Nanobody design against a halobacterial DUF59 protein

The target is a DUF59 domain-containing protein from Halobacteria, or possibly one domain of it: MSLLGGSEPEFDPVDAFTPDHLPEPGPFVREHDVLAGARHATVHEHVTDAFEEHDVYDATFGYNLARLSLDPRHPDAGFRYAEAADNGSDDVVLRVEFTPTTAFCPQAEPLAVGALRALRSTSEITHDAVELRIAERADNADQINERLATLSADGP

The starting binder is a nanobody: QVQLVESGGGSVQAGGSLRLSCAASGYTSSIVAVAWFRQAPGKGDERVAVIGTKYGSTNYADSVKGRFTISQDNAKNTVYLQMNSLKPEDTALYYCASLSIDSYLFKFDNWGQGTQVTVSS

The site includes a helical stretch of the target from Asp142 to Leu151, the tail that follows it to Pro156, and strands and loops bearing Phe28, Asp86, Arg95 and Glu131. The nanobody's CDR2 lies against the helix, CDR3 reaches the strands, and the framework meets the tail. Numbering is sequential along each chain and follows no antibody scheme. Nothing here is measured in a laboratory: every structure and every effect comes from computation.

1. We begin in CDR3 with Leu105Ala and Phe106Tyr, and predicted binding is essentially unchanged. The short alanine loses leucine's contact with the target's Asp86. Tyr106 leaves the target's Phe28, Arg95 and Arg133, but hydrogen-bonds to Asp86 and lies against Val93, Ala129 and Glu131. Gains and losses may cancel, and we keep the starting design.

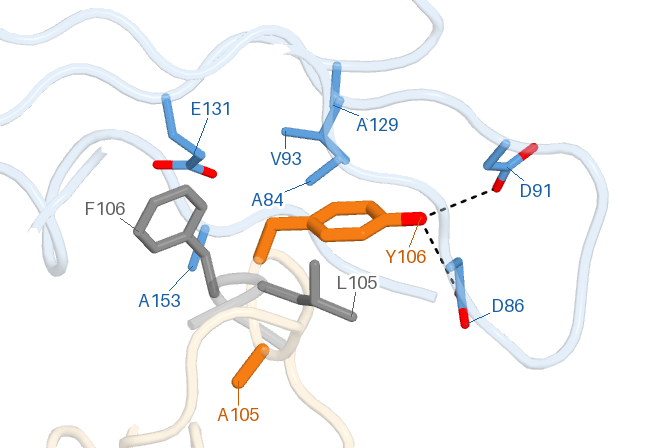
Phe106Tyr and Leu105Ala near target Asp86, Val93 and Glu131, with old side chains gray, new ones orange and target residues blue. The close-ups each come from a single predicted structure, whose polar contacts are dashed; a bond that most other predictions lack is treated as absent in the text.

2. Next come Ala33Ile in CDR1 and Ser57Leu in CDR2. The modelled interaction gets much weaker, and no reliable complex emerges. The binder's Ala33 has no lasting contact, while Ser57 hydrogen-bonds to the target's Glu146. Leucine lacks serine's hydroxyl, but we cannot assign the loss to either substitution.

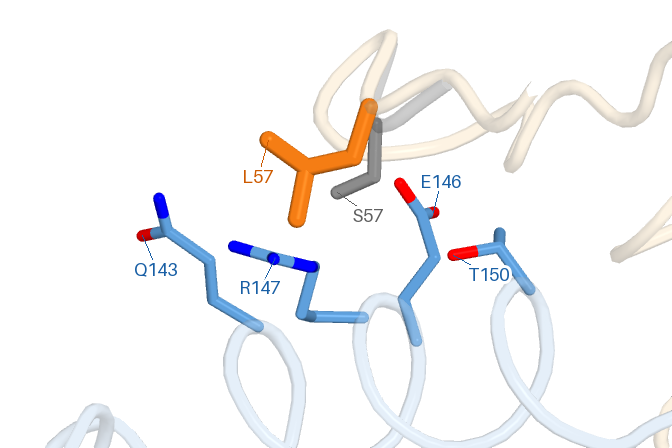
Ser57Leu overlaid on the earlier pose, near target Glu146 and Arg147.

3. Combining Ala33Ile and Ser57Leu with Phe106Ile in CDR3 also sharply reduces predicted binding relative to the start. The binder gives up a ring that rests against the target's Phe28, Arg95, Glu131 and Arg133. The pair already fares poorly without this change, so we learn little about isoleucine here.

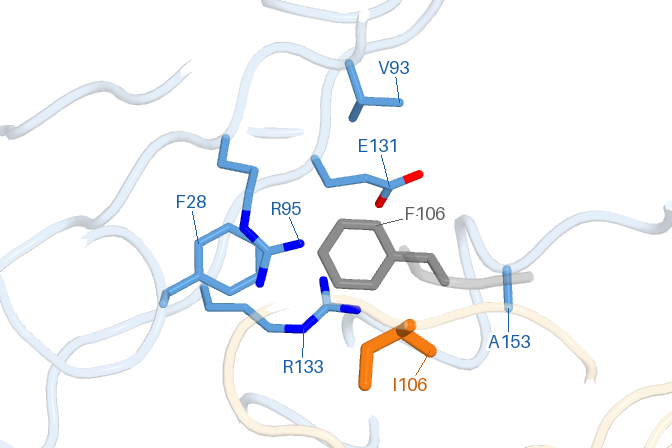
Phe106Ile overlaid on the earlier pose, near target Phe28, Arg95 and Glu131.

4. Gly52Arg in CDR2, with Leu105Arg in CDR3, is predicted to diminish binding greatly. The binder's Gly52 just grazes the target's Glu146 and Thr150, and Leu105 meets Asp86. Nearby acids might seem to invite arginine, but the complex cannot be placed reliably, perhaps because there is too little room.

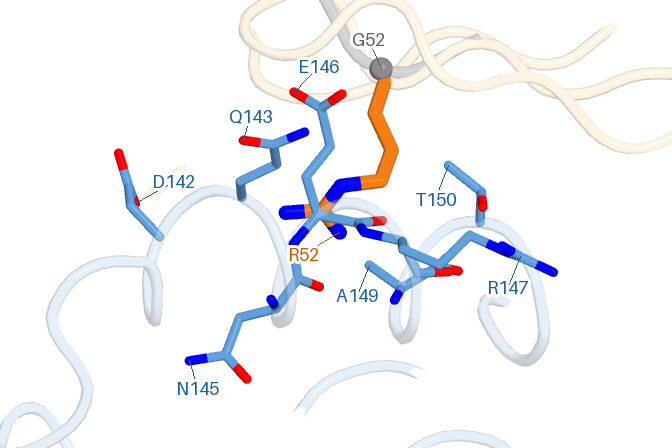
Gly52Arg overlaid on the earlier pose, near target Glu146 and Thr150.

5. With Leu105Met and Phe108Val, both in CDR3, predicted binding falls steeply. The binder's Phe108 lies against the target's Ala153 and Asp154, and its backbone hydrogen-bonds to that of Asp154. Valine offers less surface, although without a trustworthy structure the methionine remains equally suspect.

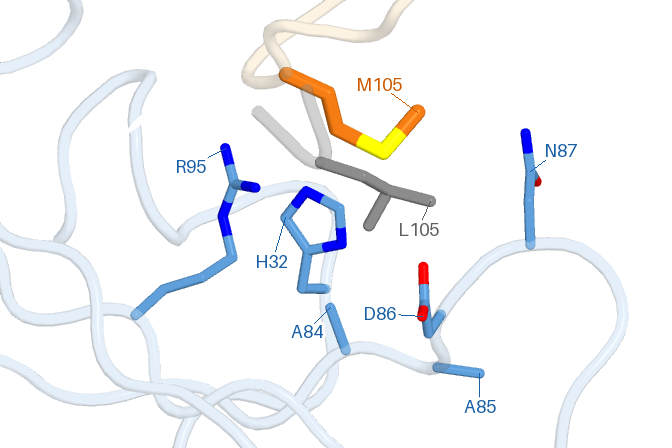
Leu105Met overlaid on the earlier pose, near target Ala85 and Asp86.

6. The CDR3 substitutions Leu99Val and Leu105Ile make the modelled interaction far weaker. The original leucines skim the target's Ala149 and Ala153 and touch Asp86, respectively. Both replacements stay hydrophobic but branch closer to the backbone, which could alter the loop's shape. The contacts alone do not explain the loss.

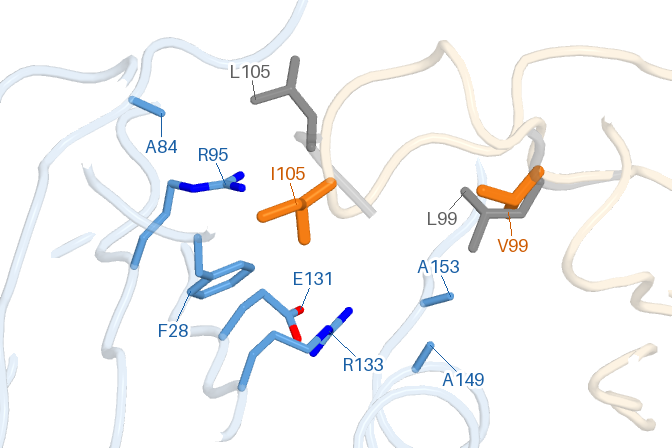
Leu105Ile and Leu99Val overlaid on the earlier pose, near target Ala84, Ala149 and Ala153.

7. Now take Ser100Asn, Phe106Ile and Phe108Tyr, all in CDR3. Predicted binding is strongly reduced, and the binder's placement is uncertain. Its Ser100 has no stable contact, but both phenylalanines make backbone hydrogen bonds to the target's Asp154. Changing them together may disturb that pairing.

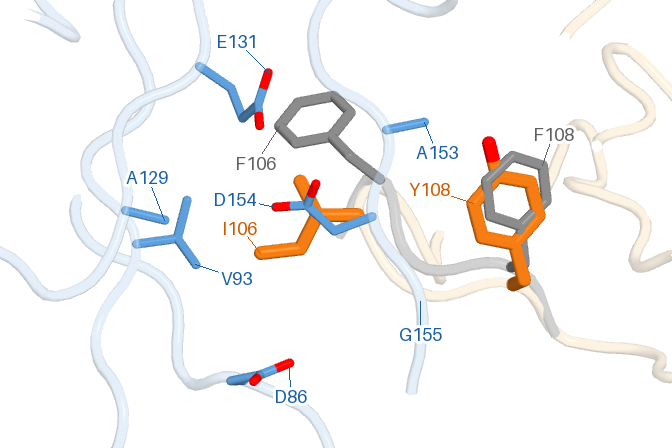
Phe106Ile and Phe108Tyr overlaid on the earlier pose, near target Val93, Glu131 and Asp154.

8. Ser57Leu, together with Ile101Arg and Tyr104Ser in CDR3, is predicted to boost binding greatly. Leu57 keeps the backbone hydrogen bond to the target's Glu146 and also lies against Arg147, plausibly covering the nonpolar stems of these charged residues. Ser104 drops tyrosine's contact with the target's His32 but retains the backbone bond to Arg95. Binder position 101 makes no lasting contact before or after.

Elsewhere, the binder's Thr58 gains a backbone hydrogen bond to the target's Arg147, while its Phe108 loses hold of the tail. No single substitution can take the credit, and all three go forward in the best design so far.

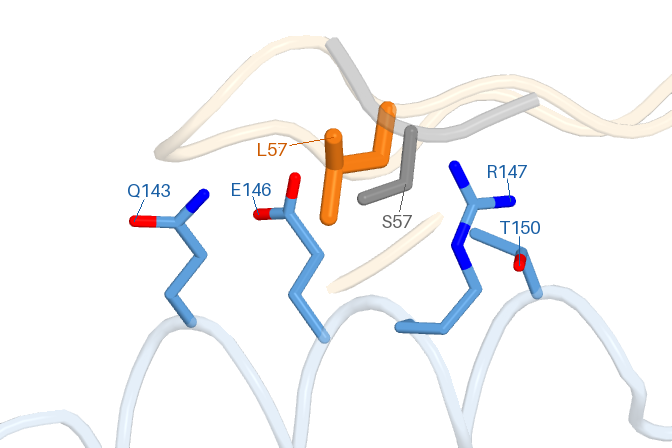
Ser57Leu beside target Gln143, Glu146, Arg147 and Thr150.

9. On this new background, Tyr55Asn and Gly56Ala in CDR2 reduce predicted binding severely. The binder's Tyr55 spreads across the target's Asp142, Gln143 and Glu146, and both original residues hydrogen-bond to Glu146 through their backbones. Asparagine covers less helix and alanine may strain the turn, but no dependable structure distinguishes these explanations.

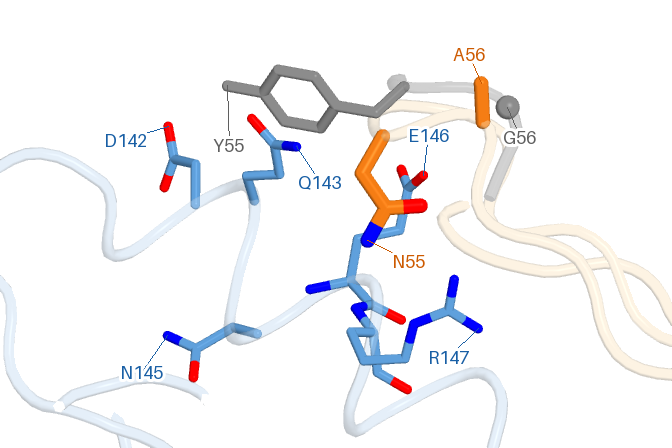
Tyr55Asn and Gly56Ala overlaid on the earlier pose, near target Asp142, Gln143 and Glu146.

10. Under Gly52His and the CDR3 substitution Lys107Arg, the modelled interaction gets much weaker. The binder's Lys107 forms a salt bridge with the target's Asp91. Arginine preserves the charge, so crowding by histidine beside the helix seems the likelier cause, though the complex is too uncertain to tell.

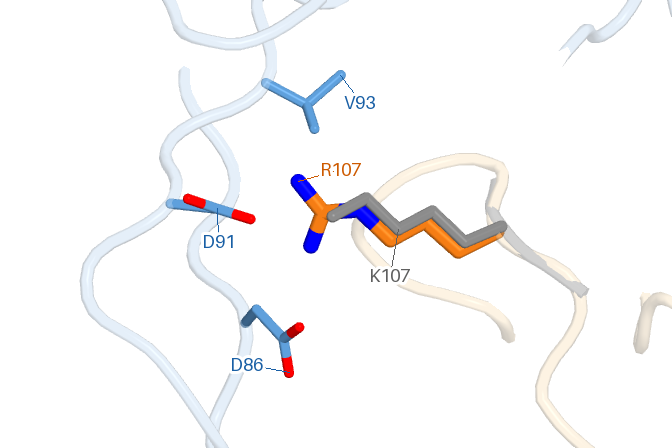
Lys107Arg overlaid on the earlier pose, near target Asp86, Asp91 and Val93.

11. Pairing Gly52Leu with Tyr55Asn is predicted to diminish binding drastically. This adds bulk near the target's Glu146 and Thr150 while removing the ring that covers Asp142 and Gln143. No credible arrangement results, and either change could be responsible.

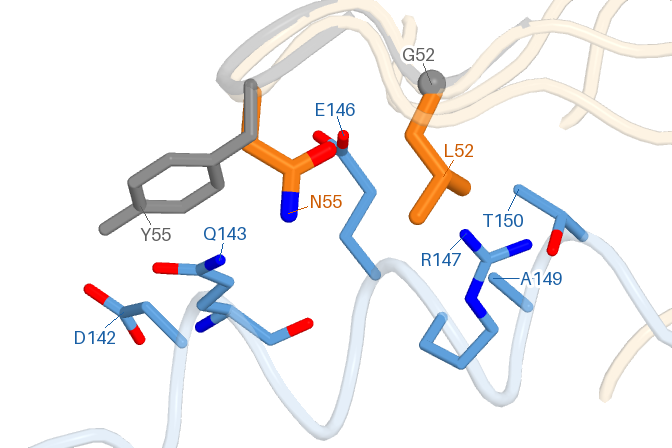
Tyr55Asn and Gly52Leu overlaid on the earlier pose, near target Gln143, Glu146 and Thr150.

12. With Asn59Thr in CDR2 and Phe108Tyr, predicted binding is improved. The binder's Asn59 engages only the target's Thr150, whereas Thr59 hydrogen-bonds to Arg147 and Thr150 and touches Leu151. Threonine's hydroxyl and methyl seem suited to this mixed polar and nonpolar patch. Tyr108 also restores contact with the target's Asp154. Both substitutions join the best design so far.

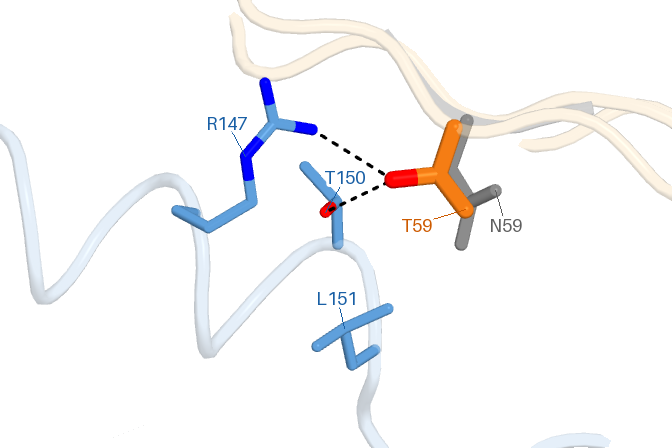
Asn59Thr beside target Arg147, Thr150 and Leu151.

13. Tyr55Gln and Phe106Ile together make the modelled interaction far weaker, leaving no reliable complex. The binder loses aromatic rings against both the target's helix and its patch around Phe28 and Arg95. As with asparagine, a polar amide at position 55 may be a poor substitute for tyrosine's broad face.

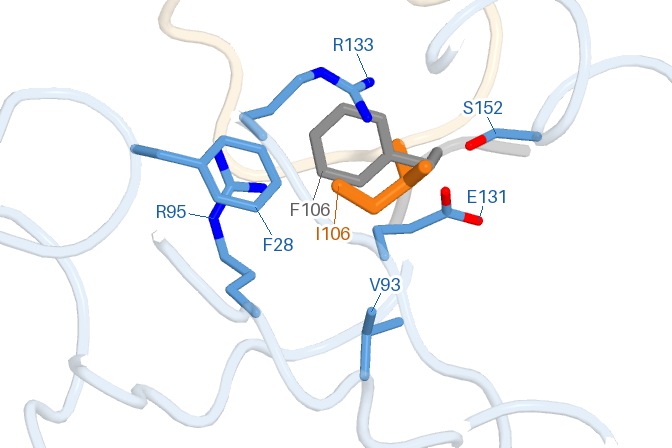
Phe106Ile near target Phe28, Arg95, Glu131 and Arg133.

14. For Gly52Val, Leu105His and Tyr108Gln, predicted binding is greatly reduced. By now the binder's Leu105 nestles among the target's Ala84, Ala85, Asp86 and Val93, a partly nonpolar surface that may suit histidine less. Glutamine removes the ring beside the target's Asp154, and valine enlarges binder position 52. We cannot separate these effects.

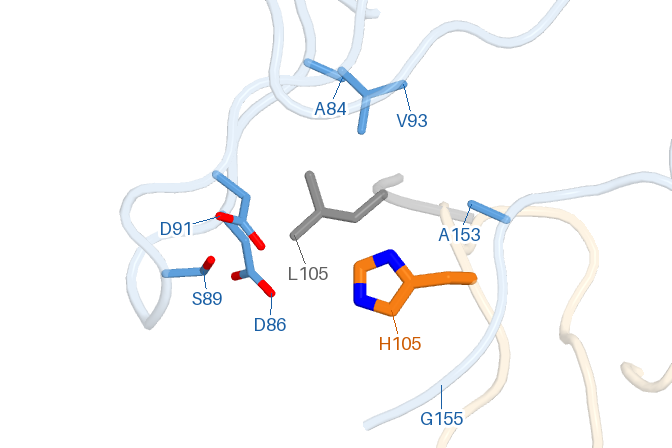
Leu105His overlaid on the earlier pose, near target Ala84, Asp86 and Val93.

15. Ala33Ile with Phe106Ile is predicted to boost binding. Ile33 reaches the target's Ala149 and Thr150, apparently filling space that alanine leaves open. Ile106 keeps the target's Phe28, Arg95 and Glu131 but releases Arg133, and the binder's Ser103 gains a backbone hydrogen bond to Arg95. Both substitutions enter the best design so far. It now contains every change from design 3, which suggests that their value depends on the surrounding residues.

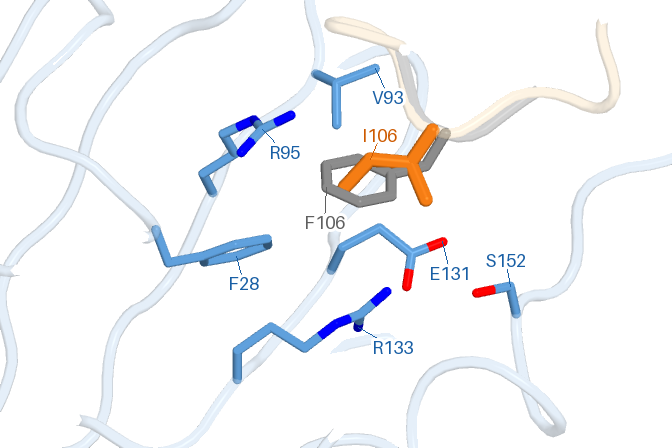
Phe106Ile beside target Phe28, Val93, Arg95 and Glu131.

16. Leu57Gly and Lys107Pro cause a large drop in predicted binding. Glycine surrenders leucine's coverage of the target's Gln143, Glu146 and Arg147, and proline cannot form the salt bridge to Asp91. The binder's Ser103 and Ser104 also lose their backbone bonds to the target's Arg95. New hydrogen bonds from its Thr53 and Tyr55 to the helix apparently fail to compensate.

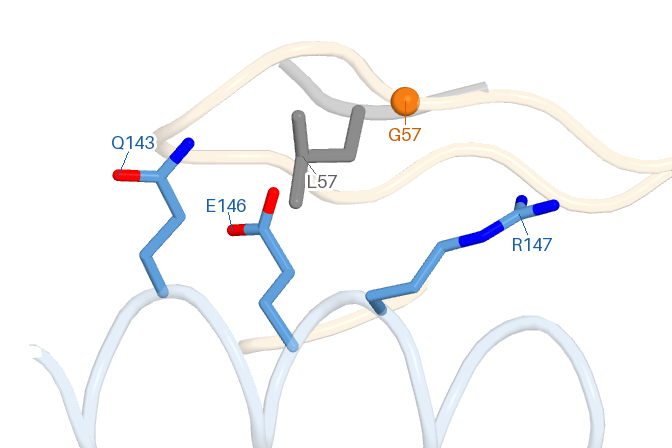
Leu57Gly beside target Gln143, Glu146 and Arg147.

17. With Lys107Asp and Tyr108His, the modelled interaction again gets much weaker. Aspartate puts a negative charge where lysine pairs with the target's Asp91, and histidine offers a smaller ring to Asp154. Repulsion is a reasonable inference, although no dependable structure confirms it.

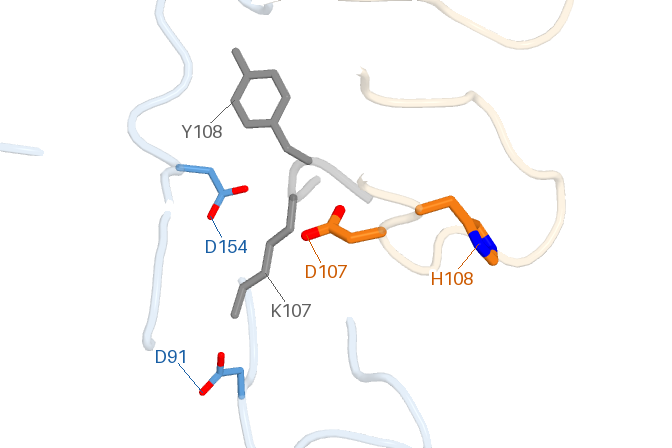
Lys107Asp and Tyr108His overlaid on the earlier pose, near target Asp91 and Asp154.

The overall best is design 15, with far stronger predicted binding than the start and a confidently modelled interface. It carries Ala33Ile, Ser57Leu, Asn59Thr, Ile101Arg, Tyr104Ser, Phe106Ile and Phe108Tyr: QVQLVESGGGSVQAGGSLRLSCAASGYTSSIVIVAWFRQAPGKGDERVAVIGTKYGLTTYADSVKGRFTISQDNAKNTVYLQMNSLKPEDTALYYCASLSRDSSLIKYDNWGQGTQVTVSS

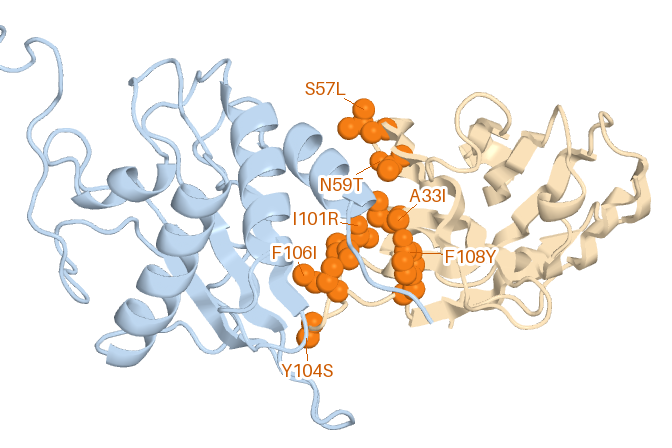
The final complex, with the target pale blue, the binder pale orange and side chains that differ from the start as orange spheres.

So what does this target want? Along its helix, the predictions favor backbone hydrogen bonds from binder residues 54 to 58, with Lys54 pairing with the target's Asp142. Around these they favor a broad ring at binder position 55, hydrophobic side chains at 33 and 57, and a small hydroxyl-bearing residue at 59.

Across the strands and loops, they favor backbone bonds from the binder's Ser103 and Ser104 to the target's Arg95, nonpolar residues at binder positions 105 and 106, and a lysine at 107 facing the target's Asp91. The binder's Tyr108, Phe37 and Trp111 supply aromatic surface for the tail.

The predictions argue against enlarging the binder's Gly52, trading Tyr55 for an amide, or removing the positive charge at 107. Every design changes several residues at once, so these lessons remain inferences, and a substitution that fares poorly in one combination may be favored in another.